The target is a NUDIX hydrolase N-terminal domain-containing protein from Sporichthya, possibly just one domain of it. The site is a helical surface where aromatic and aliphatic side chains lie among charged ones.

Target sequence: MTDEFPDIPDSPWLRWARKLDAMARIGSTFASNPYETRRYTELAAISKAMLAELWARPEVEVPELYHPGEGYVTPKVDVRAAVFDDQGRLLLVREVADGRWSLPGGWADVGDSPASSAEREVLEESGYQCRLTHLIGVFDAHDPGSPFSAYKIVFSGHISGGEAGGDHETDGVGFYSRDDLPPLSHRRTPDRVIAAAFAHRADPTLPALFE

Starting minibinder, 69 residues: HDDFDDLDLDSMTLAEKLALAIRLLLATMDGSLPSDPEEFRREAAPRPEVSDEIEEVFDDWEDERRRRR

Folding the sequences together gives this model.
Amino acid sequence: MTDEFPDIPDSPWLRWARKLDAMARIGSTFASNPYETRRYTELAAISKAMLAELWARPEVEVPELYHPGEGYVTPKVDVRAAVFDDQGRLLLVREVADGRWSLPGGWADVGDSPASSAEREVLEESGYQCRLTHLIGVFDAHDPGSPFSAYKIVFSGHISGGEAGGDHETDGVGFYSRDDLPPLSHRRTPDRVIAAAFAHRADPTLPALFE
Amino acid sequence: HDDFDDLDLDSMTLAEKLALAIRLLLATMDGSLPSDPEEFRREAAPRPEVSDEIEEVFDDWEDERRRRR
Repeated sequence: MTDEFPDIPDSPWLRWARKLDAMARIGSTFASNPYETRRYTELAAISKAMLAELWARPEVEVPELYHPGEGYVTPKVDVRAAVFDDQGRLLLVREVADGRWSLPGGWADVGDSPASSAEREVLEESGYQCRLTHLIGVFDAHDPGSPFSAYKIVFSGHISGGEAGGDHETDGVGFYSRDDLPPLSHRRTPDRVIAAAFAHRADPTLPALFE
Repeated sequence: HDDFDDLDLDSMTLAEKLALAIRLLLATMDGSLPSDPEEFRREAAPRPEVSDEIEEVFDDWEDERRRRR
């Protein structure tokens, strides 16, 4: 006597409803005029109705189950991929905003798995397709100068296709050996993460790290 | 008032809700809303091959937000 909600079959409907809700929240946060605000309010109502229908519950119960109360905050999730070429060089991207290099990645999106999020970031930021093969580790990415608490999930893998390119947020893509790394963003790509990536490349039997 | 009347979500199927949501997302990207809310309902039933089109709309929205912020 017991179940708060029924199990929902693995289907795209739940994924879509969750993504629509996240988009409504993001859109409302950054809306620049009343018309945008209204559209995102309507989108939020639609996604909530979809979630309520998928969970077979009244809409009033949805925020508590999907959006835990504002008094209980969790860290954000950042995903990164250490992708190597055949020569053991590491794929890095250069960000337009500060001219610093980092592992491809960023905030995980609602509706994606950590691995699919990381693979998509590699493709979008570098133009390369990759196959992720291992978890390098889960790192506490707390930055004392930032209001955010975050965990960083880092995968390793290899190039499986594509060619150098990127989005408008990146203006450099390249492969680098450990001894010839470009200027890194240490916040986005801490030294210990880089060290772990190359150590794993040299010995794939190393267990995943965690903090 | 806005150009867009309140819709009765309780009377809509899940697929109709999704179609309406997709049209609202597209409107946020180009700054317009459909002139006829019933047009949304005609697109209500996504098939498996339509799933890729839905994911593309989501990707386009996310890309636009990254460019704006």

All the structures and binding outcomes here came from computation, and none was measured.

## Mutant 1

Thr28Trp/Arg67Ile/Arg68Tyr was disfavored by the calculation relative to the starting design. In the binder's first helix, Trp28 kept the threonine's contacts with target Arg39 and Tyr40 and added Glu36. In the third helix, Tyr68 traded a salt bridge to Glu36 for packing against target Ile26, Phe30 and Tyr72, while Ile67 had no lasting contact. The extra packing may not have repaid the lost charge pair.

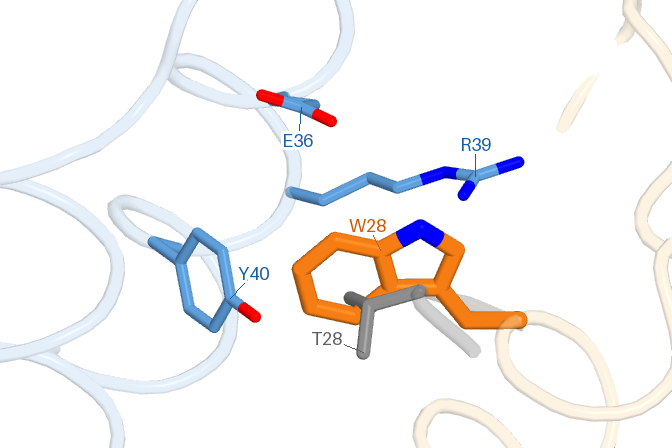
Thr28Trp beside target Glu36, Arg39 and Tyr40, with the old side chain gray, the new one orange and target residues blue. Each close-up shows one of several predicted models, with close polar atoms joined by dashes; only those that persist from model to model count as bonds in the text.

## Mutant 2

Computed binding went down with Leu14Ile/Ala27Ser/Ile54Leu. Binder Leu14, early in the first helix, lay against target Trp13, Met50, Glu53 and Leu54, and isoleucine no longer reached Glu53. Ser27 still grazed target Arg39, and Leu54 still met Trp16. Branching near the backbone may fit position 14 less well, though the contacts changed too little to be sure.

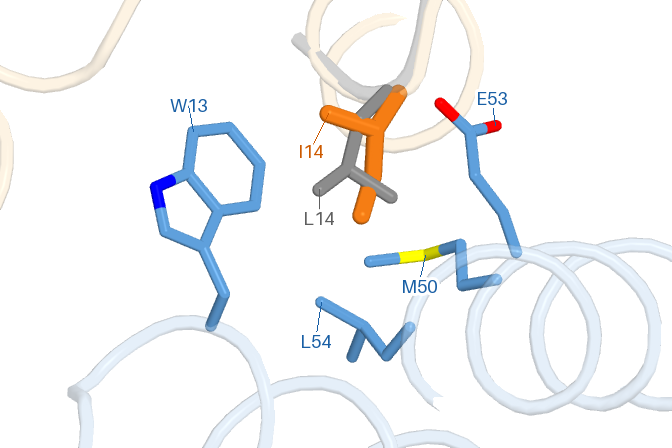
Leu14Ile with target Trp13, Met50, Glu53 and Leu54.

## Mutant 3

Leu14Met/Trp61Val/Asp63Asn came out behind in the prediction. Met14 kept the leucine's partners, and binder position 63 stayed off the interface. The likelier cause was in the third helix, where Trp61 had covered target Met23, Ile26, Gly27 and Tyr40 and hydrogen-bonded to Tyr40. The much smaller valine held none of these.

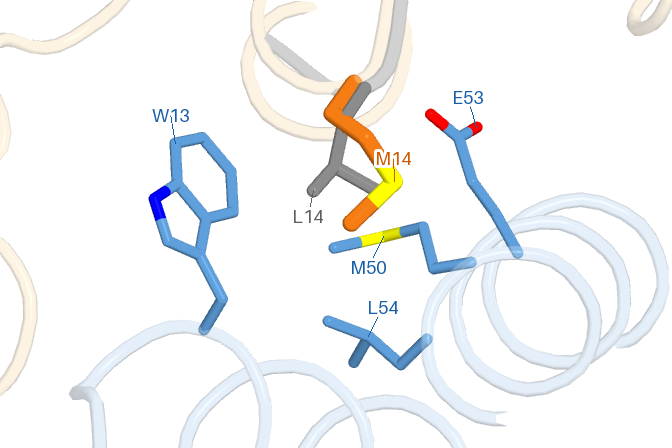
Leu14Met among target Trp13, Met50, Glu53 and Leu54.

## Mutant 4

Leu24Ile/Thr28Val was favored by the calculation and became the best design so far. Both positions lie on the first helix. Ile24 retained target Glu42 and Leu43 and added Arg39, while Val28 stayed against Arg39 and Tyr40. Valine replaces threonine's hydroxyl with a methyl, which plausibly suits a tyrosine ring and the hydrocarbon stem of arginine. Neither mutation was tested alone.

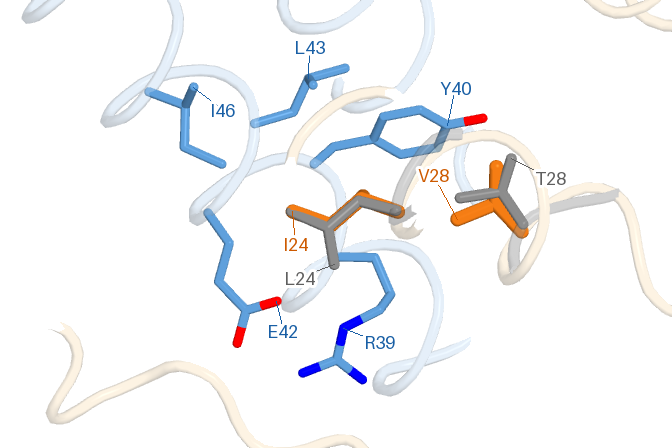
Leu24Ile and Thr28Val facing target Arg39, Tyr40, Glu42, Leu43 and Ile46.

## Mutant 5

With Phe4Trp/Phe58Arg/Glu62Asp, computed binding fell steeply, and the model could not place the binder reliably. Phe4, in the opening loop, had touched target Glu42. In the third helix, Phe58 had nestled among target Trp16, Lys19, Leu20 and Met23, and Glu62 had paired with Lys19. Putting a positive charge into that largely hydrophobic patch, next to a lysine, is my main suspect.

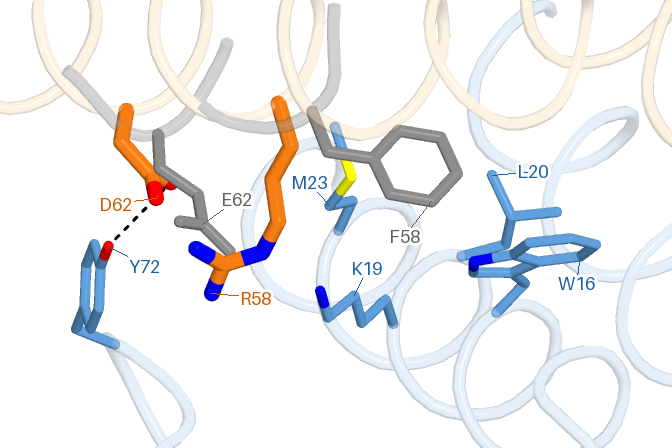
Phe58Arg and Glu62Asp near target Trp16, Lys19, Leu20, Met23 and Tyr72.

## Mutant 6

Leu18Phe/Asp36Glu/Arg65Gln was predicted to be harmless but no improvement, so it was not kept. Phe18 extended the first helix's contact from target Trp13 and Trp16 to Leu20 and Met50. Gln65 only brushed target Tyr40, which Arg65 had hydrogen-bonded, and binder position 36 had no stable partner. A gain and a loss may have cancelled, or neither mattered much.

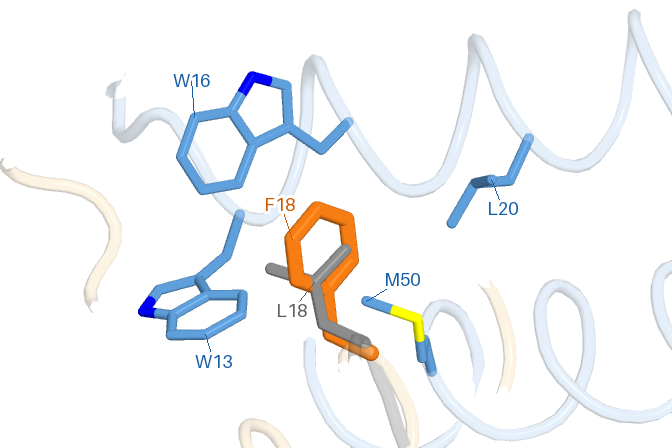
Leu18Phe against target Trp13, Trp16, Leu20 and Met50.

## Mutant 7

Lys17Arg/Leu18Phe was less likely to bind, by the model. Arg17 preserved the lysine's salt bridge to target Glu53 and its packing against Ala49 and Met50, and Phe18 again reached further than leucine. However, binder Leu9 lost target Ala49 and binder Leu14 lost Glu53. Enlarging adjacent side chains together may have unsettled their neighbors.

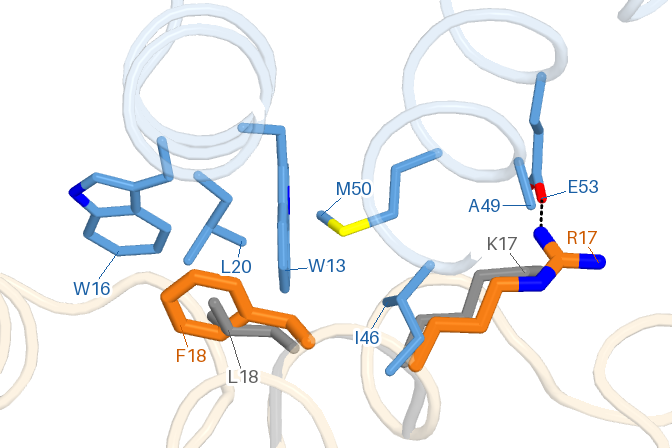
Lys17Arg and Leu18Phe with target Trp13, Trp16, Leu20, Ala49, Met50 and Glu53.

## Mutant 8

Lys17Arg/Ser32Arg/Leu33His left computed binding about level and was not carried forward. Arg17 again reproduced the lysine's contacts. In the loop after the first helix, where neither old residue had a steady partner, Arg32 made a backbone hydrogen bond to target Tyr35 and His33 leaned on the same tyrosine. These additions brought no net predicted benefit.

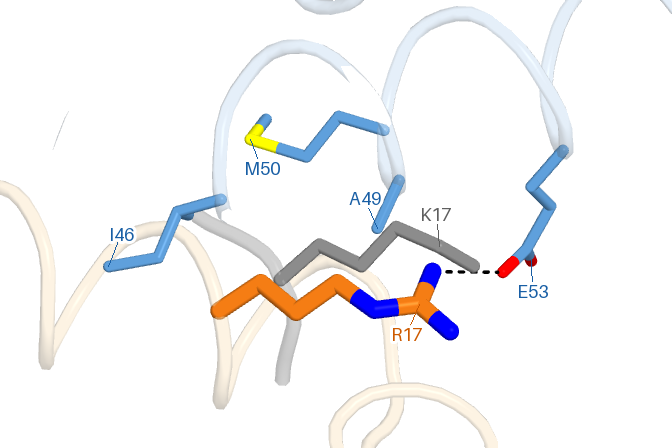
Lys17Arg near target Ile46, Ala49, Met50 and Glu53, with the old binder overlaid on the new pose.

## Mutant 9

Asp2Leu/Leu33His/Asp36Glu came out ahead in the prediction and became the best design so far. None of the new side chains held a steady target contact, although binder Ala21 picked up Ile46. Asp2, in the opening loop, had skimmed target Glu42, so removing its charge may have eased repulsion. The contacts otherwise explain little.

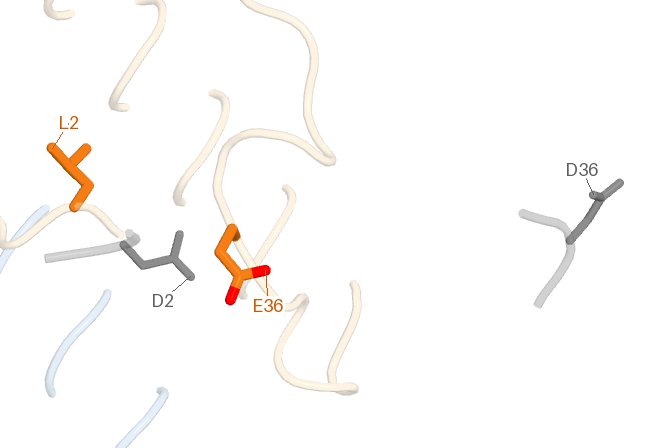
Asp2Leu and Asp36Glu, with the old binder overlaid on the new pose and no target residue close enough to draw.

## Mutant 10

Ile24Leu/Glu55Lys/Glu62His was predicted to be harmful. Returning to leucine at 24 exchanged target Arg39 for Leu43, and His62 gained a hydrogen bond to target Tyr72. In the third helix, Glu55 had formed a salt bridge with target Arg15 and a hydrogen bond with Trp16, and lysine lost both. Reversing the charge opposite an arginine probably contributed.

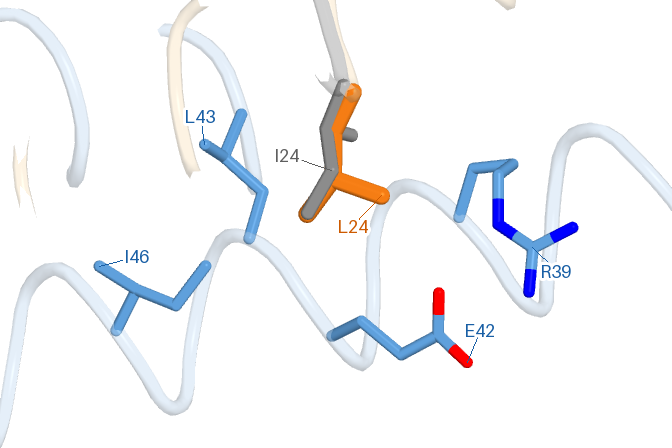
Ile24Leu beside target Arg39, Glu42, Leu43 and Ile46.

## Mutant 11

The calculation disfavored Lys17Arg/His33Asp/Ile54Leu. Arg17 kept the usual partners, and binder position 33 remained out of contact. Leu54 lost the isoleucine's hold on target Trp16, and the binder shifted. Leucine had kept that contact in mutant 2, so it may not have caused the loss by itself.

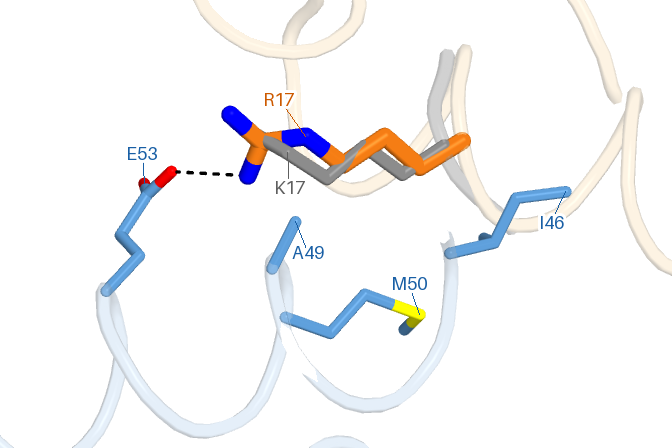
Lys17Arg facing target Ile46, Ala49, Met50 and Glu53.

## Mutant 12

For Lys17Arg/Trp61Phe, computed binding went down. Arg17 still paired with target Glu53. Phe61 stayed on target Met23 and Tyr40 but gave up Ile26 and the hydrogen bond to Tyr40. As with valine earlier, this suggests that tryptophan's broad ring and NH donor were useful in this arrangement.

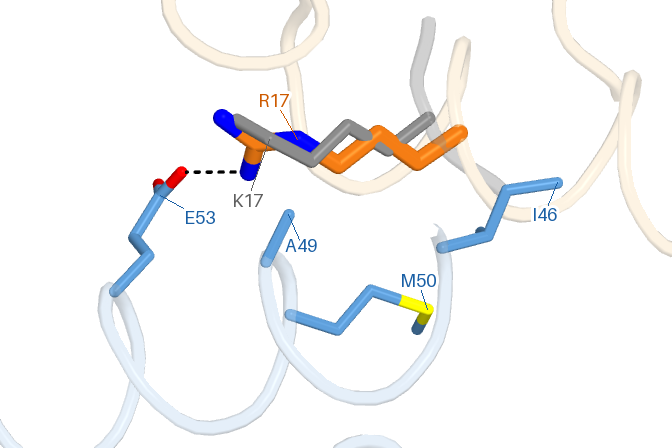
Lys17Arg alongside target Ile46, Ala49, Met50 and Glu53.

## Mutant 13

Lys17Arg/Ile24Val/Leu25Ala was far less likely to bind, by the model, which found no dependable placement. Binder Ile24 had rested on target Arg39 and Glu42, and Leu25 on Met23 and Leu43. Since Arg17 had left the complex intact in other mutants, the likelier problem was that shrinking both residues hollowed out the first helix's hydrophobic face.

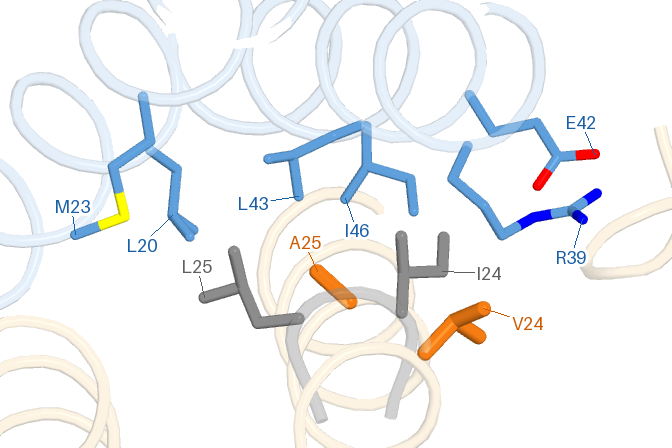
Ile24Val and Leu25Ala, overlaid on the earlier design's pose, near target Leu20, Met23, Arg39, Glu42, Leu43 and Ile46.

## Mutant 14

Lys17Met/Leu25Ile/Trp61Met came out far behind in the prediction. Met17 still lay against target Ala49 and Met50 but could not form the salt bridge to Glu53. Ile25 kept the leucine's partners. The binder moved, and Met61 touched target Trp16 instead of Met23, Ile26 and Tyr40. Losing the charge pair and the tryptophan together could account for the large drop.

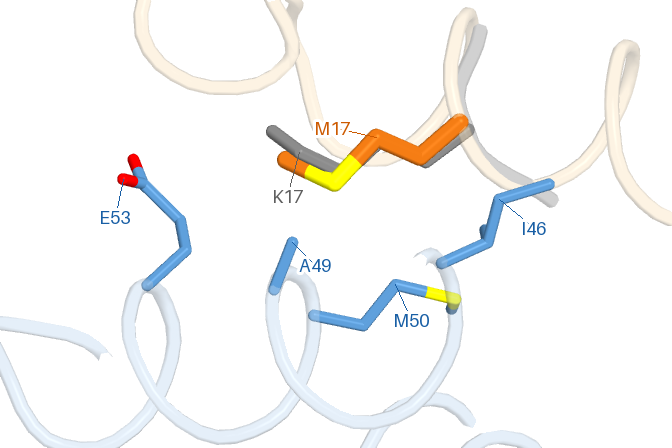
Lys17Met with target Ile46, Ala49, Met50 and Glu53.

## Mutant 15

Ala15Gln/Ala21Gln/Pro46Asp was strongly disfavored by the calculation, leaving no trustworthy model of the complex. Binder Ala15 had only grazed target Trp13, and Pro46 lay in a loop without a steady partner. Ala21, however, had sat directly against target Leu20 and Ile46. A longer, polar glutamine probably could not fit that close hydrophobic spot.

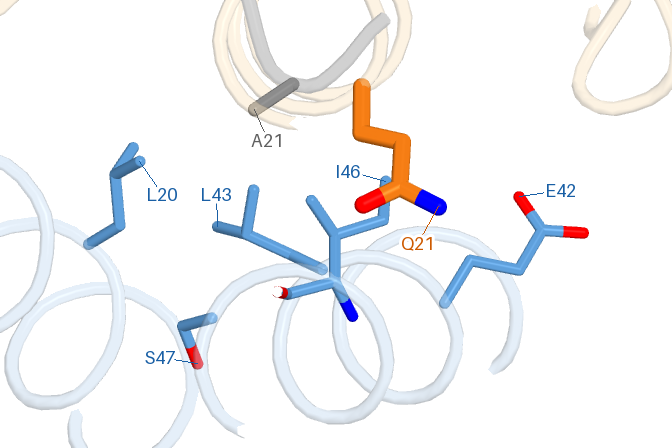
Ala21Gln, overlaid on the earlier design's pose, among target Leu20, Glu42, Leu43, Ile46 and Ser47.

## Mutant 16

Ser32Arg/Pro37Ala/Arg47Met was favored by the calculation and was kept. Binder positions 32 and 37 had no steady contacts before or after. In the loop preceding the third helix, Met47 settled against target Pro12, Trp13 and Trp16, a ring-rich patch suited to a flexible nonpolar side chain, whereas Arg47 had held nothing.

The binding arrangement also changed. In the second helix, binder Glu36 met target Met23, Glu39 paired with Lys19, and Phe40 reached Trp16. In the third, Ser51 and Ile54 left Trp16, and Glu55 lost Arg15. Removing Pro37 may have helped reposition the second helix, but no mutation can be credited alone.

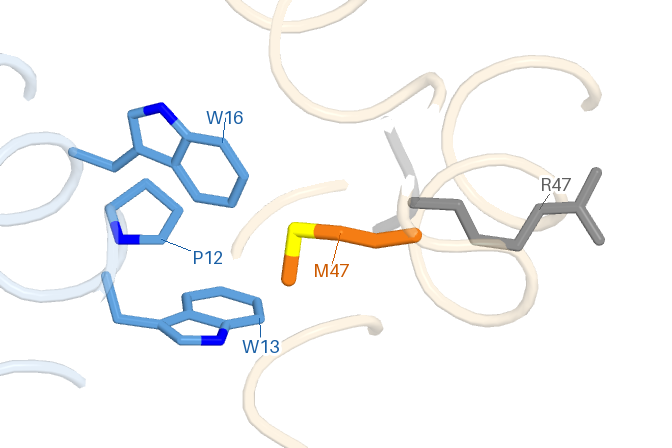
Arg47Met against target Pro12, Trp13 and Trp16.

## The best design overall

Mutant 16 was the best overall, far ahead of the start in the prediction and with a confidently modelled interface. It carried Asp2Leu/Leu24Ile/Thr28Val/Ser32Arg/Leu33His/Asp36Glu/Pro37Ala/Arg47Met.

Final sequence: HLDFDDLDLDSMTLAEKLALAIRILLAVMDGRHPSEAEEFRREAAPMPEVSDEIEEVFDDWEDERRRRR

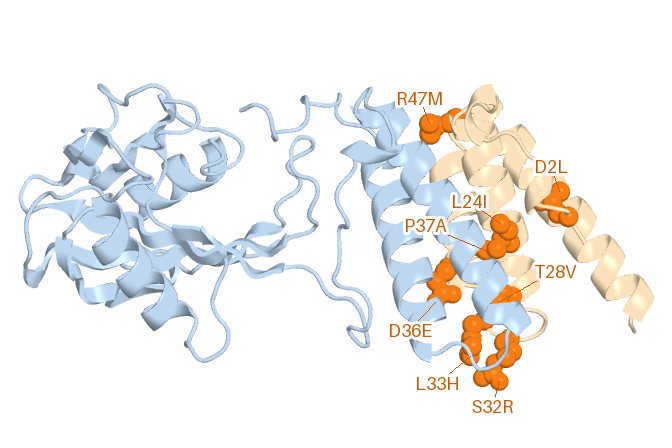
The final complex, with the target pale blue, the binder pale orange and side chains that differ from the start as orange spheres.

## What this target wants

The predictions favor a continuous hydrophobic face on the binder's first helix: Leu14 and Leu18 around target Trp13, a small Ala21 against Leu20 and Ile46, and Ile24, Leu25 and Val28 along Met23, Arg39, Tyr40 and Leu43. Binder Phe4 and Leu9 extend it over target Ala45 and Ile46, and Lys17 supplies a positive charge for Glu53.

They also favor nonpolar cover for target Trp16 and its neighbors, with acidic partners for Arg15 and Lys19. Binder Phe58, Trp61 and Glu55 served this region earlier, while Phe40, Met47, Glu39 and Glu43 did so in the final model.

Judging from these combined mutations, the predictions argue against shrinking positions 24 and 25, putting a large polar residue at 21, removing the charge at 17, or placing positive residues opposite target Arg15 and Lys19. They also argue against trimming an aromatic residue while it is anchoring the interface.